# Nanobody variants against a PIN family toxin

The target was the PIN family toxin component of a toxin-antitoxin system from Pseudomonadota.

Target sequence: MKVFLDTNVLVSALTTRGLCTELFEAVLQAHDLLISESVIVELERILPEKMGQPKTITKNFVALLRTEAQLVSGTAPFPSLPDADDEPIVASAIAGQAQVFVTGDKALLELQRVEHLAMISPRQFWEMCITNRYL

Starting nanobody sequence: EVQVVESGGGLVQPGGSLRLSCAASGFTLQDKRVFMGWYRQAPGNQHERVAIIFSGKSTFYPDSVKGRFTISRDNAKNTGYLQMNSLKSEDTAVYYCAARDYLISAEPYWGQGTQVTVSS

Structure prediction before any mutation:
Amino acid sequence: MKVFLDTNVLVSALTTRGLCTELFEAVLQAHDLLISESVIVELERILPEKMGQPKTITKNFVALLRTEAQLVSGTAPFPSLPDADDEPIVASAIAGQAQVFVTGDKALLELQRVEHLAMISPRQFWEMCITNRYL
Amino acid sequence: EVQVVESGGGLVQPGGSLRLSCAASGFTLQDKRVFMGWYRQAPGNQHERVAIIFSGKSTFYPDSVKGRFTISRDNAKNTGYLQMNSLKSEDTAVYYCAARDYLISAEPYWGQGTQVTVSS
Repeated sequence: MKVFLDTNVLVSALTTRGLCTELFEAVLQAHDLLISESVIVELERILPEKMGQPKTITKNFVALLRTEAQLVSGTAPFPSLPDADDEPIVASAIAGQAQVFVTGDKALLELQRVEHLAMISPRQFWEMCITNRYL
Repeated sequence: EVQVVESGGGLVQPGGSLRLSCAASGFTLQDKRVFMGWYRQAPGNQHERVAIIFSGKSTFYPDSVKGRFTISRDNAKNTGYLQMNSLKSEDTAVYYCAARDYLISAEPYWGQGTQVTVSS
């Protein structure tokens, strides 16, 4: 399926050894990863500066994402969302025809859906992956 | 150079067991973000994913093999395994190992395949 991963999910995938790491691996194996250029730019800022990742690890991860993911971009008008900073990212997922948007952001999760795009947690997505319907 | 090599295939009777091995070289499994998988292809069929072991050691099996096949890895030996029990004629295929260290390579490293034949 077409899966958009939010920045915080990708940060967790690289910086922890938990659920987000394994769901990212599942996406690489069996799904179409979608991200936006803004996610890439944010990763390049956050990973070395806030998470202390070496620049070489950050560069390799970004290179992986540019190879594996479809970079998508939405244009105005954006969907109206509780946090205006989320609007361009969600618009990009919609423009790329993502089926799911994986995020830890409770405000987005409470929406459940924006247009055809389902807002789901990392746990919800992981549980979908471990069934044989989605791997 | 990075590569994986399968071994352990062969001819076995229905109800029998085989253990496939996937030896990795040119990279290490220990403390790496490497996941491994086993795939199979029978003549006239598409590739089928039969087992995944993720870097956190969670596993996935399709219903066709669940309860019969077990994937594992021994990081000290740099080797993954597929234990195949209660084999059926429909398990006859070429079995491929794949491994991916996504911080080193965008592409999985594929083995050349090992034949498994289940027949009386």

All structures and outcomes came from computational prediction of the interface, and none was confirmed by experiment.

## p.Gly56Arg

The p.Gly56Arg mutation in the binder's CDR2 ranked lower than the starting design and was dropped. Gly56 had formed a backbone hydrogen bond with target Glu22. With arginine there, the nanobody could not be placed reliably on the target, so there were no new contacts to explain the loss.

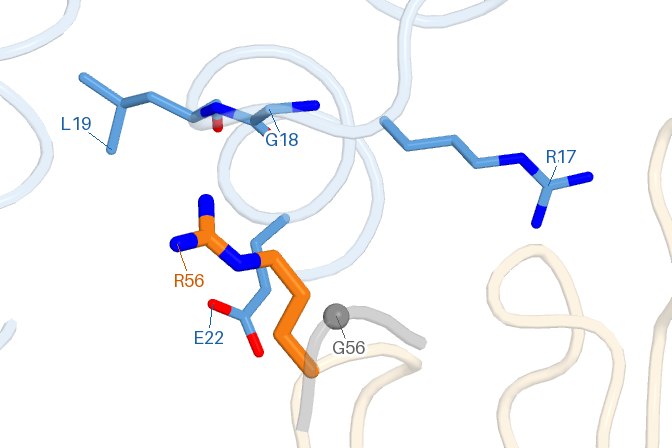
Close-up of p.Gly56Arg with target Arg17, Gly18, Leu19 and Glu22, showing the old residue in gray, the new side chain in orange and the target's residues in blue. Here and below, any dashes link polar atoms that lie close in one sampled model; a bond that most other predictions lack is treated as absent in the text.

## p.Arg33Leu

In CDR1, p.Arg33Leu produced a large predicted gain and became the best design so far. Arg33 had hydrogen-bonded to target Thr21 and to the backbone of target Ala13, Leu14 and Thr16, but it had also pressed against target Arg17, another positive charge. Leu33 instead rested against target Phe24 and Glu25.

The neighboring binder residue, Lys32, took over the backbone bonds to target Leu14 and Thr16, although it too sat near Arg17. Binder Asp31, Phe35 and Tyr39 lost contacts with target Arg17, Glu25 and Gln29, respectively. The loop probably benefited from a better division of labor, with a hydrophobic side chain at position 33 and the polar contacts supplied from position 32.

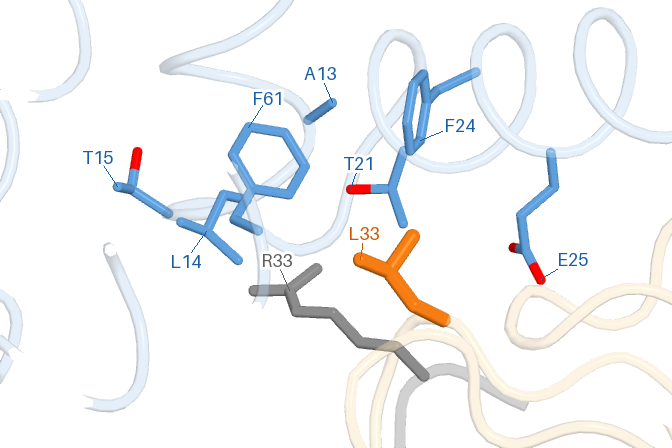
The p.Arg33Leu site with target Ala13, Leu14, Thr21, Phe24, Glu25 and Phe61.

## p.Lys32Arg

The conservative CDR1 mutation p.Lys32Arg ranked about level with the best design so far and was not adopted. Lys32 had bonded to the backbone of target Leu14 and Thr16 while lying against target Arg17. Arginine kept the Leu14 bond, packed against that residue and reached target Gln53 with a hydrogen bond, giving up Thr16 and Arg17. The two arrangements appeared to be of similar value.

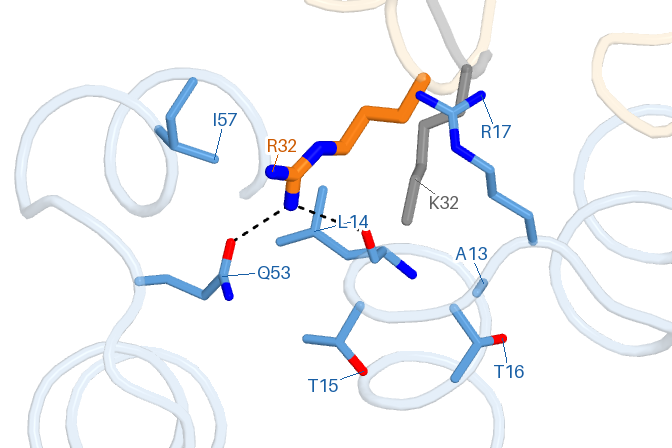
The p.Lys32Arg site with target residues Ala13 through Arg17, Gln53 and Ile57.

## p.Lys57His/p.Ser58Val

The CDR2 pair p.Lys57His/p.Ser58Val was strongly disfavored by the calculation and was discarded. Lys57 had only grazed target Glu22, whereas Ser58 had hydrogen-bonded to it through both backbone and side chain and had packed against target Trp126. The variant had no dependable modelled position on the target. Valine lacks the hydroxyl that serine offered to the carboxylate, which is a plausible cause, but the effects of the two mutations were not separated.

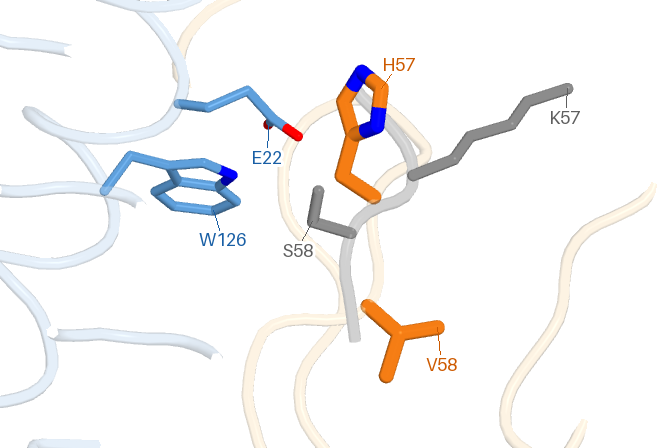
The p.Lys57His/p.Ser58Val variant laid onto the earlier design's pose, with target Glu22 and Trp126.

## p.Gly56Arg in the Leu33 background

Applied to the design carrying Leu33, p.Gly56Arg again gave a predicted loss, and glycine stayed. This time the complex could be modelled. Arg56 preserved the backbone bond to target Glu22, lay against target Arg17 and Glu22, and hydrogen-bonded to the Arg17 backbone. Elsewhere, binder Phe54 shifted from target Gln29 toward Glu22, and binder Asp63 gained a salt bridge with target Arg133.

These added contacts did not account for the lower rank. Bringing a positive charge close to target Arg17 may have cost more than they returned.

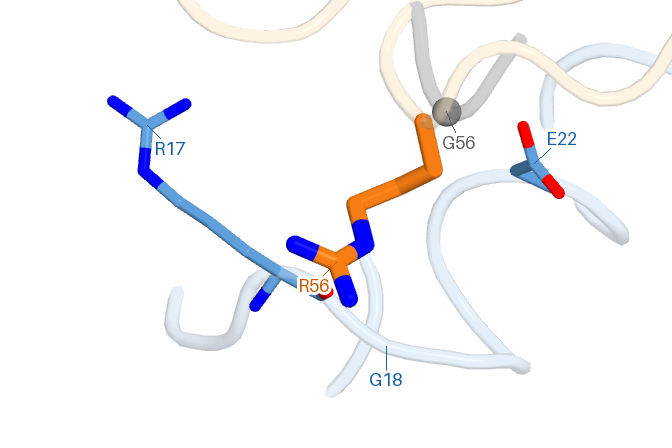
The p.Gly56Arg site with target Arg17, Gly18 and Glu22.

## p.Ser58Glu/p.Leu103Trp

Combining CDR2 and CDR3 mutations in p.Ser58Glu/p.Leu103Trp led to a large predicted loss, and neither was kept. Ser58 had engaged target Glu22 and Trp126, while Leu103 had touched target Phe61 and made a backbone hydrogen bond with target Asn60. No trustworthy arrangement emerged for the variant. Glutamate would be expected to repel target Glu22, and tryptophan might be too bulky for the leucine's site, but either or both could have been responsible.

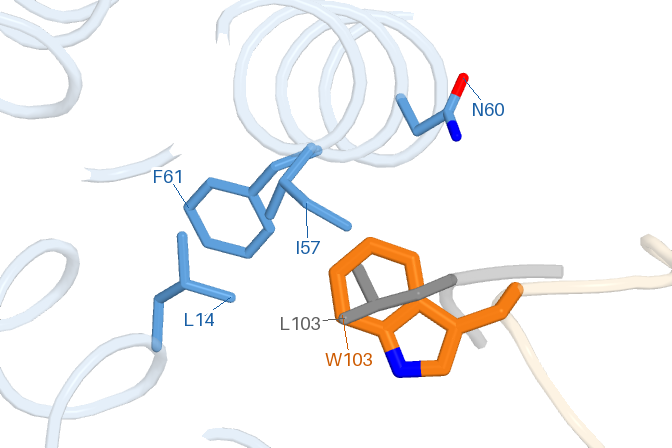
The p.Leu103Trp mutation with target Leu14, Ile57, Asn60 and Phe61.

## p.Phe54Leu

The calculation favored p.Phe54Leu in CDR2, and this variant became the best design so far. The phenylalanine ring had spread across target Glu25, Ala26, Gln29, Trp126 and Leu135. Leucine covered a smaller patch made of target Glu22, Glu25 and Trp126.

In CDR1, binder Leu33 gained a backbone hydrogen bond to target Glu25, and binder Lys32 no longer held its charge close to target Arg17. The benefit may therefore have come from how the neighboring loop settled, more than from the leucine's own contacts.

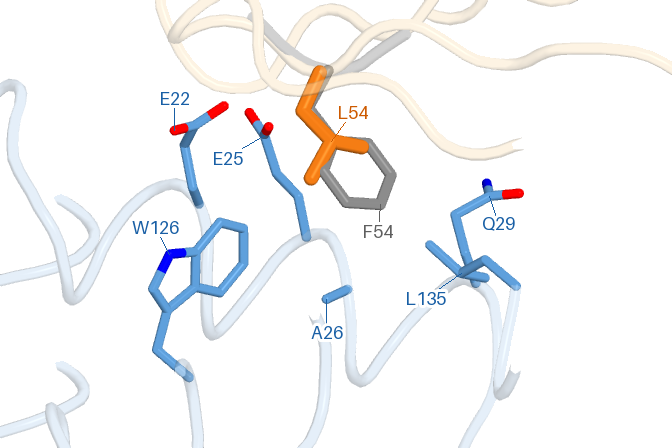
The p.Phe54Leu site with target Glu22, Glu25, Ala26, Gln29, Trp126 and Leu135.

## p.Tyr102Phe

With p.Tyr102Phe in CDR3, the design ranked far lower, so tyrosine was retained. Both rings packed against target Leu28 and Leu64, but phenylalanine could not make the tyrosine's hydrogen bond to target Gln29. The bond from binder framework residue Arg49 to Gln29 disappeared as well. Because the mutation removed only a hydroxyl, the result suggested that this group supported an important polar network around Gln29.

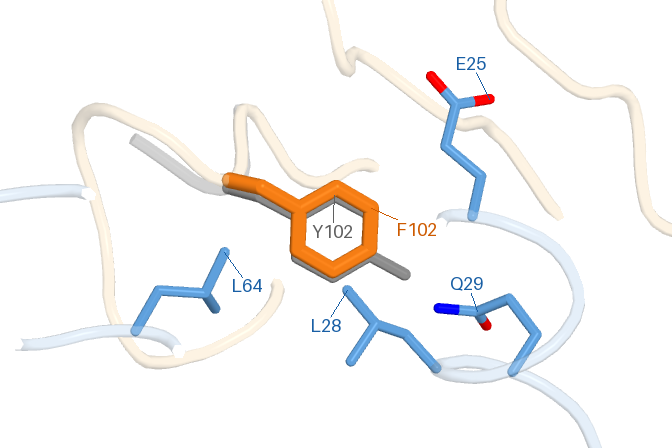
The p.Tyr102Phe site with target Glu25, Leu28, Gln29 and Leu64.

## p.Phe35Ile/p.Lys57Gly

A predicted gain followed p.Phe35Ile/p.Lys57Gly, and both mutations were carried forward in the new best design so far. In CDR1, Phe35 had leaned on target Gln29, and isoleucine reached both Gln29 and Glu25. In CDR2, Gly57 made the same backbone bond to target Glu22 that lysine had been making, so that bond needed no side chain.

Binder Leu33 lost its backbone bond to target Glu25, and binder Lys32 and Leu54 stopped packing against target Arg17 and Glu25, respectively. A better fit of isoleucine or greater backbone freedom at glycine could have outweighed these losses, but neither mutation was tested alone.

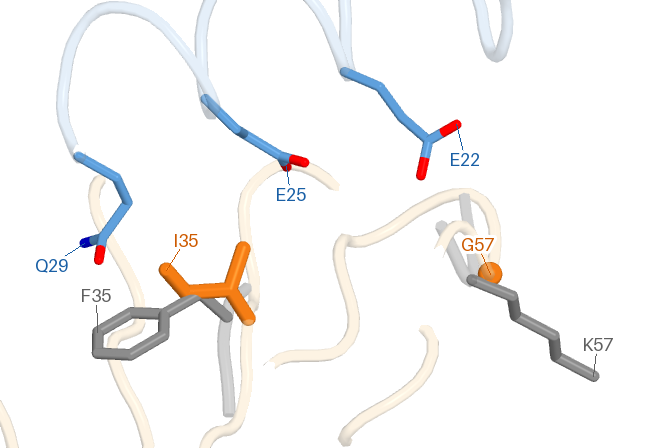
The p.Phe35Ile/p.Lys57Gly sites with target Glu22, Glu25 and Gln29.

## p.Gln30Gly

The CDR1 mutation p.Gln30Gly left the ranking essentially unchanged and was not taken up. Gln30 had made a backbone hydrogen bond with target Arg17, whereas glycine had no consistent contact with the target. Binder Lys32 shifted its packing from target Leu14 to Arg17 and Thr21, and binder Leu33 regained its backbone bond to target Glu25. These adjustments may have compensated for the missing bond.

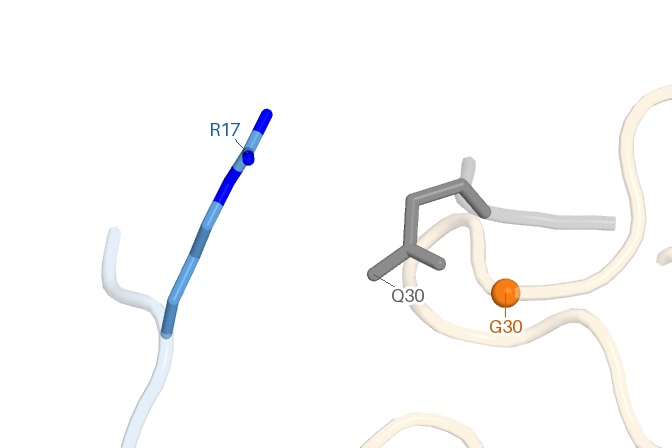
The p.Gln30Gly site with target Arg17.

## p.Lys32Ile/p.Tyr102Arg

The variant p.Lys32Ile/p.Tyr102Arg, altered in CDR1 and CDR3, ranked lower than the best design so far and was set aside. Ile32 packed against target Leu14 and Thr21 but could not reproduce the lysine's hydrogen bonds to the target backbone. Arg102 kept the tyrosine's contacts with target Leu28, Leu64 and Gln29 and added a salt bridge to target Glu68.

At the same time, binder Arg100 lost its own bridge to Glu68, so the new one was only a replacement. Binder Arg49 also lost its bond to Gln29, as it had with Phe102. The decline could have arisen at either mutated position.

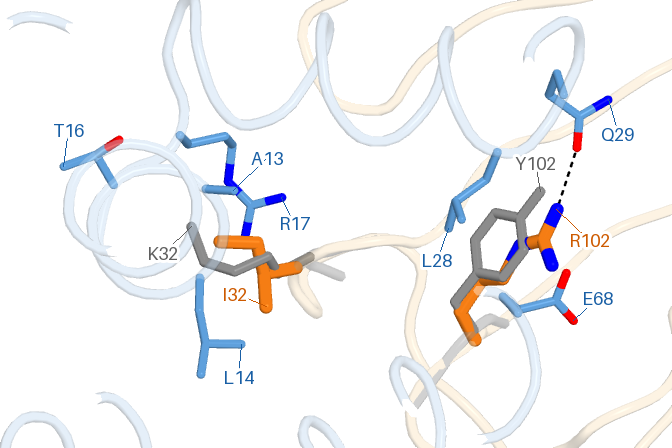
The p.Lys32Ile/p.Tyr102Arg sites with target Leu14, Thr16, Arg17, Leu28, Gln29 and Glu68.

## p.Leu103Val

Shortening a CDR3 side chain through p.Leu103Val was disfavored by the calculation, and leucine remained. Leu103 had nestled against target Leu14 and Phe61 and formed a backbone bond with target Asn60. Valine made only glancing contact with target Ile57 and Asn60, and binder Lys32 lost its bond to the target Leu14 backbone. Valine was probably too short to reach this hydrophobic patch.

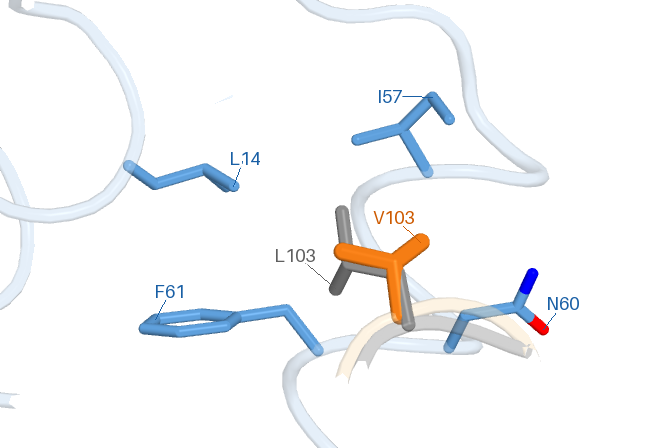
The p.Leu103Val site with target Leu14, Ile57, Asn60 and Phe61.

## p.Leu54Phe

Returning phenylalanine to CDR2 with p.Leu54Phe made no appreciable difference to the ranking, and Leu54 was kept. The ring retained the leucine's contacts with target Glu22 and Trp126 and added target Glu25, Ala26 and Leu135, with no predicted benefit from the wider footprint. Leucine had been favored before binder positions 35 and 57 changed, so its advantage seemed to depend on the surrounding sequence.

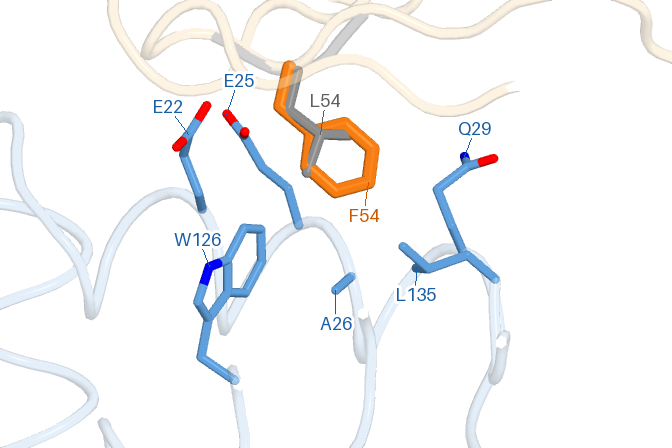
The p.Leu54Phe site with target Glu22, Glu25, Ala26, Gln29, Trp126 and Leu135.

## p.Gly56Met

The calculation was indifferent to p.Gly56Met in CDR2, and the best design so far stayed as it was. Methionine kept the backbone bond to target Glu22 and added packing against target Arg17 and Glu22. Position 56 could thus accommodate a long neutral side chain. This was consistent with charge having been arginine's problem, although the two residues were tried in different backgrounds.

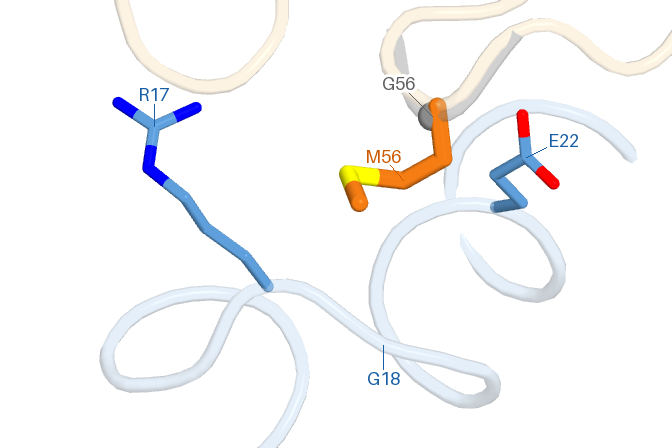
The p.Gly56Met site with target Arg17, Gly18 and Glu22.

## p.Phe60Ser

Neither a predicted gain nor a loss came from p.Phe60Ser in CDR2, and it was not carried forward. Phe60 had covered target Trp126, Ile130 and Leu135. Serine kept contact with Leu135 and hydrogen-bonded to its backbone, while binder Lys32 resumed packing against target Arg17. Either the aromatic contacts contributed little or the new interactions made up for them.

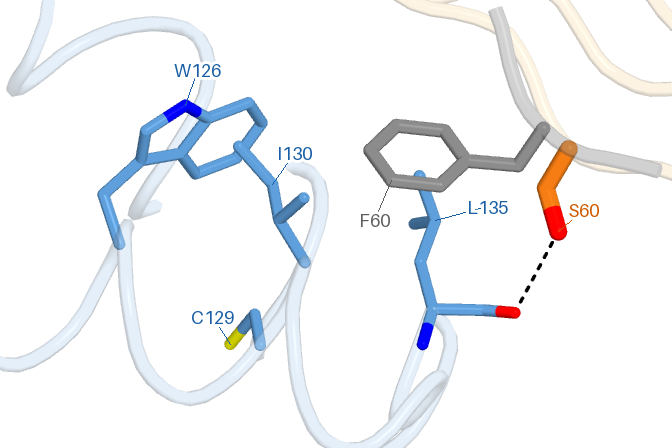
The p.Phe60Ser site with target Trp126, Cys129, Ile130 and Leu135.

## p.Arg33Leu/p.Phe35Ile/p.Phe54Leu/p.Lys57Gly

The best design overall carried p.Arg33Leu/p.Phe35Ile/p.Phe54Leu/p.Lys57Gly. It ranked far higher than the starting nanobody, and its interface was predicted with confidence.

Final nanobody sequence: EVQVVESGGGLVQPGGSLRLSCAASGFTLQDKLVIMGWYRQAPGNQHERVAIILSGGSTFYPDSVKGRFTISRDNAKNTGYLQMNSLKSEDTAVYYCAARDYLISAEPYWGQGTQVTVSS

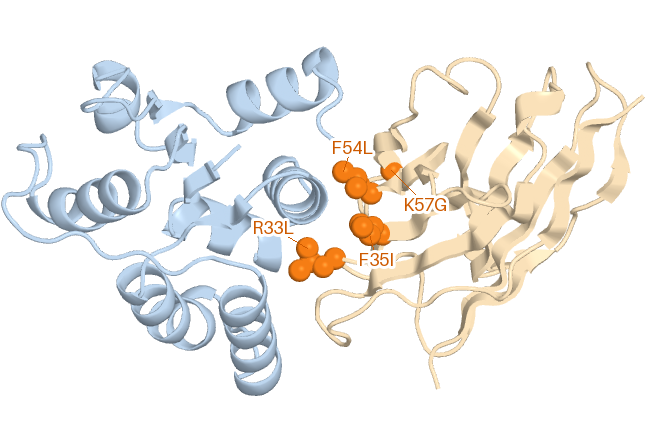
The whole final complex, with the target in pale blue, the binder in pale orange and the side chains that differ from the start as orange spheres.

## What the predictions favored against this target

In CDR1, the predictions favored leucine over arginine at binder position 33, where it finally lay against target Phe24, Glu25 and Phe61. Beside it, lysine or arginine at position 32 could donate hydrogen bonds to the target backbone around Leu14. Binder Ile35, facing target Glu25 and Gln29, was favored together with Gly57.

In CDR3, the preferred residue at position 102 was tyrosine, with its ring on target Leu28 and Leu64 and its hydroxyl joining binder Arg49 at target Gln29. Position 103 appeared to need a hydrophobic side chain with leucine's reach to meet target Leu14 and Phe61. Binder Arg100 paired with target Glu68 but was never varied.

In CDR2, the favored designs presented the backbone of residues 55 to 58, along with the Ser55 and Ser58 hydroxyls, to the acidic target residues Glu22 and Glu25. Leucine at binder position 54 was enough to contact target Trp126. Binder positions 30, 56 and 60 offered some freedom, accepting glycine, methionine and serine, respectively.

The predictions argued against arginine at binder positions 33 and 56, both near target Arg17, against removing the Tyr102 hydroxyl, and against shortening Leu103. Replacing binder Ser58 also looked risky, since both variants that did so ranked far lower, though each carried a second mutation. Extra contacts alone did not reliably raise a design's rank, and matching each side chain to the local charge, shape and hydrogen-bonding groups appeared to matter more.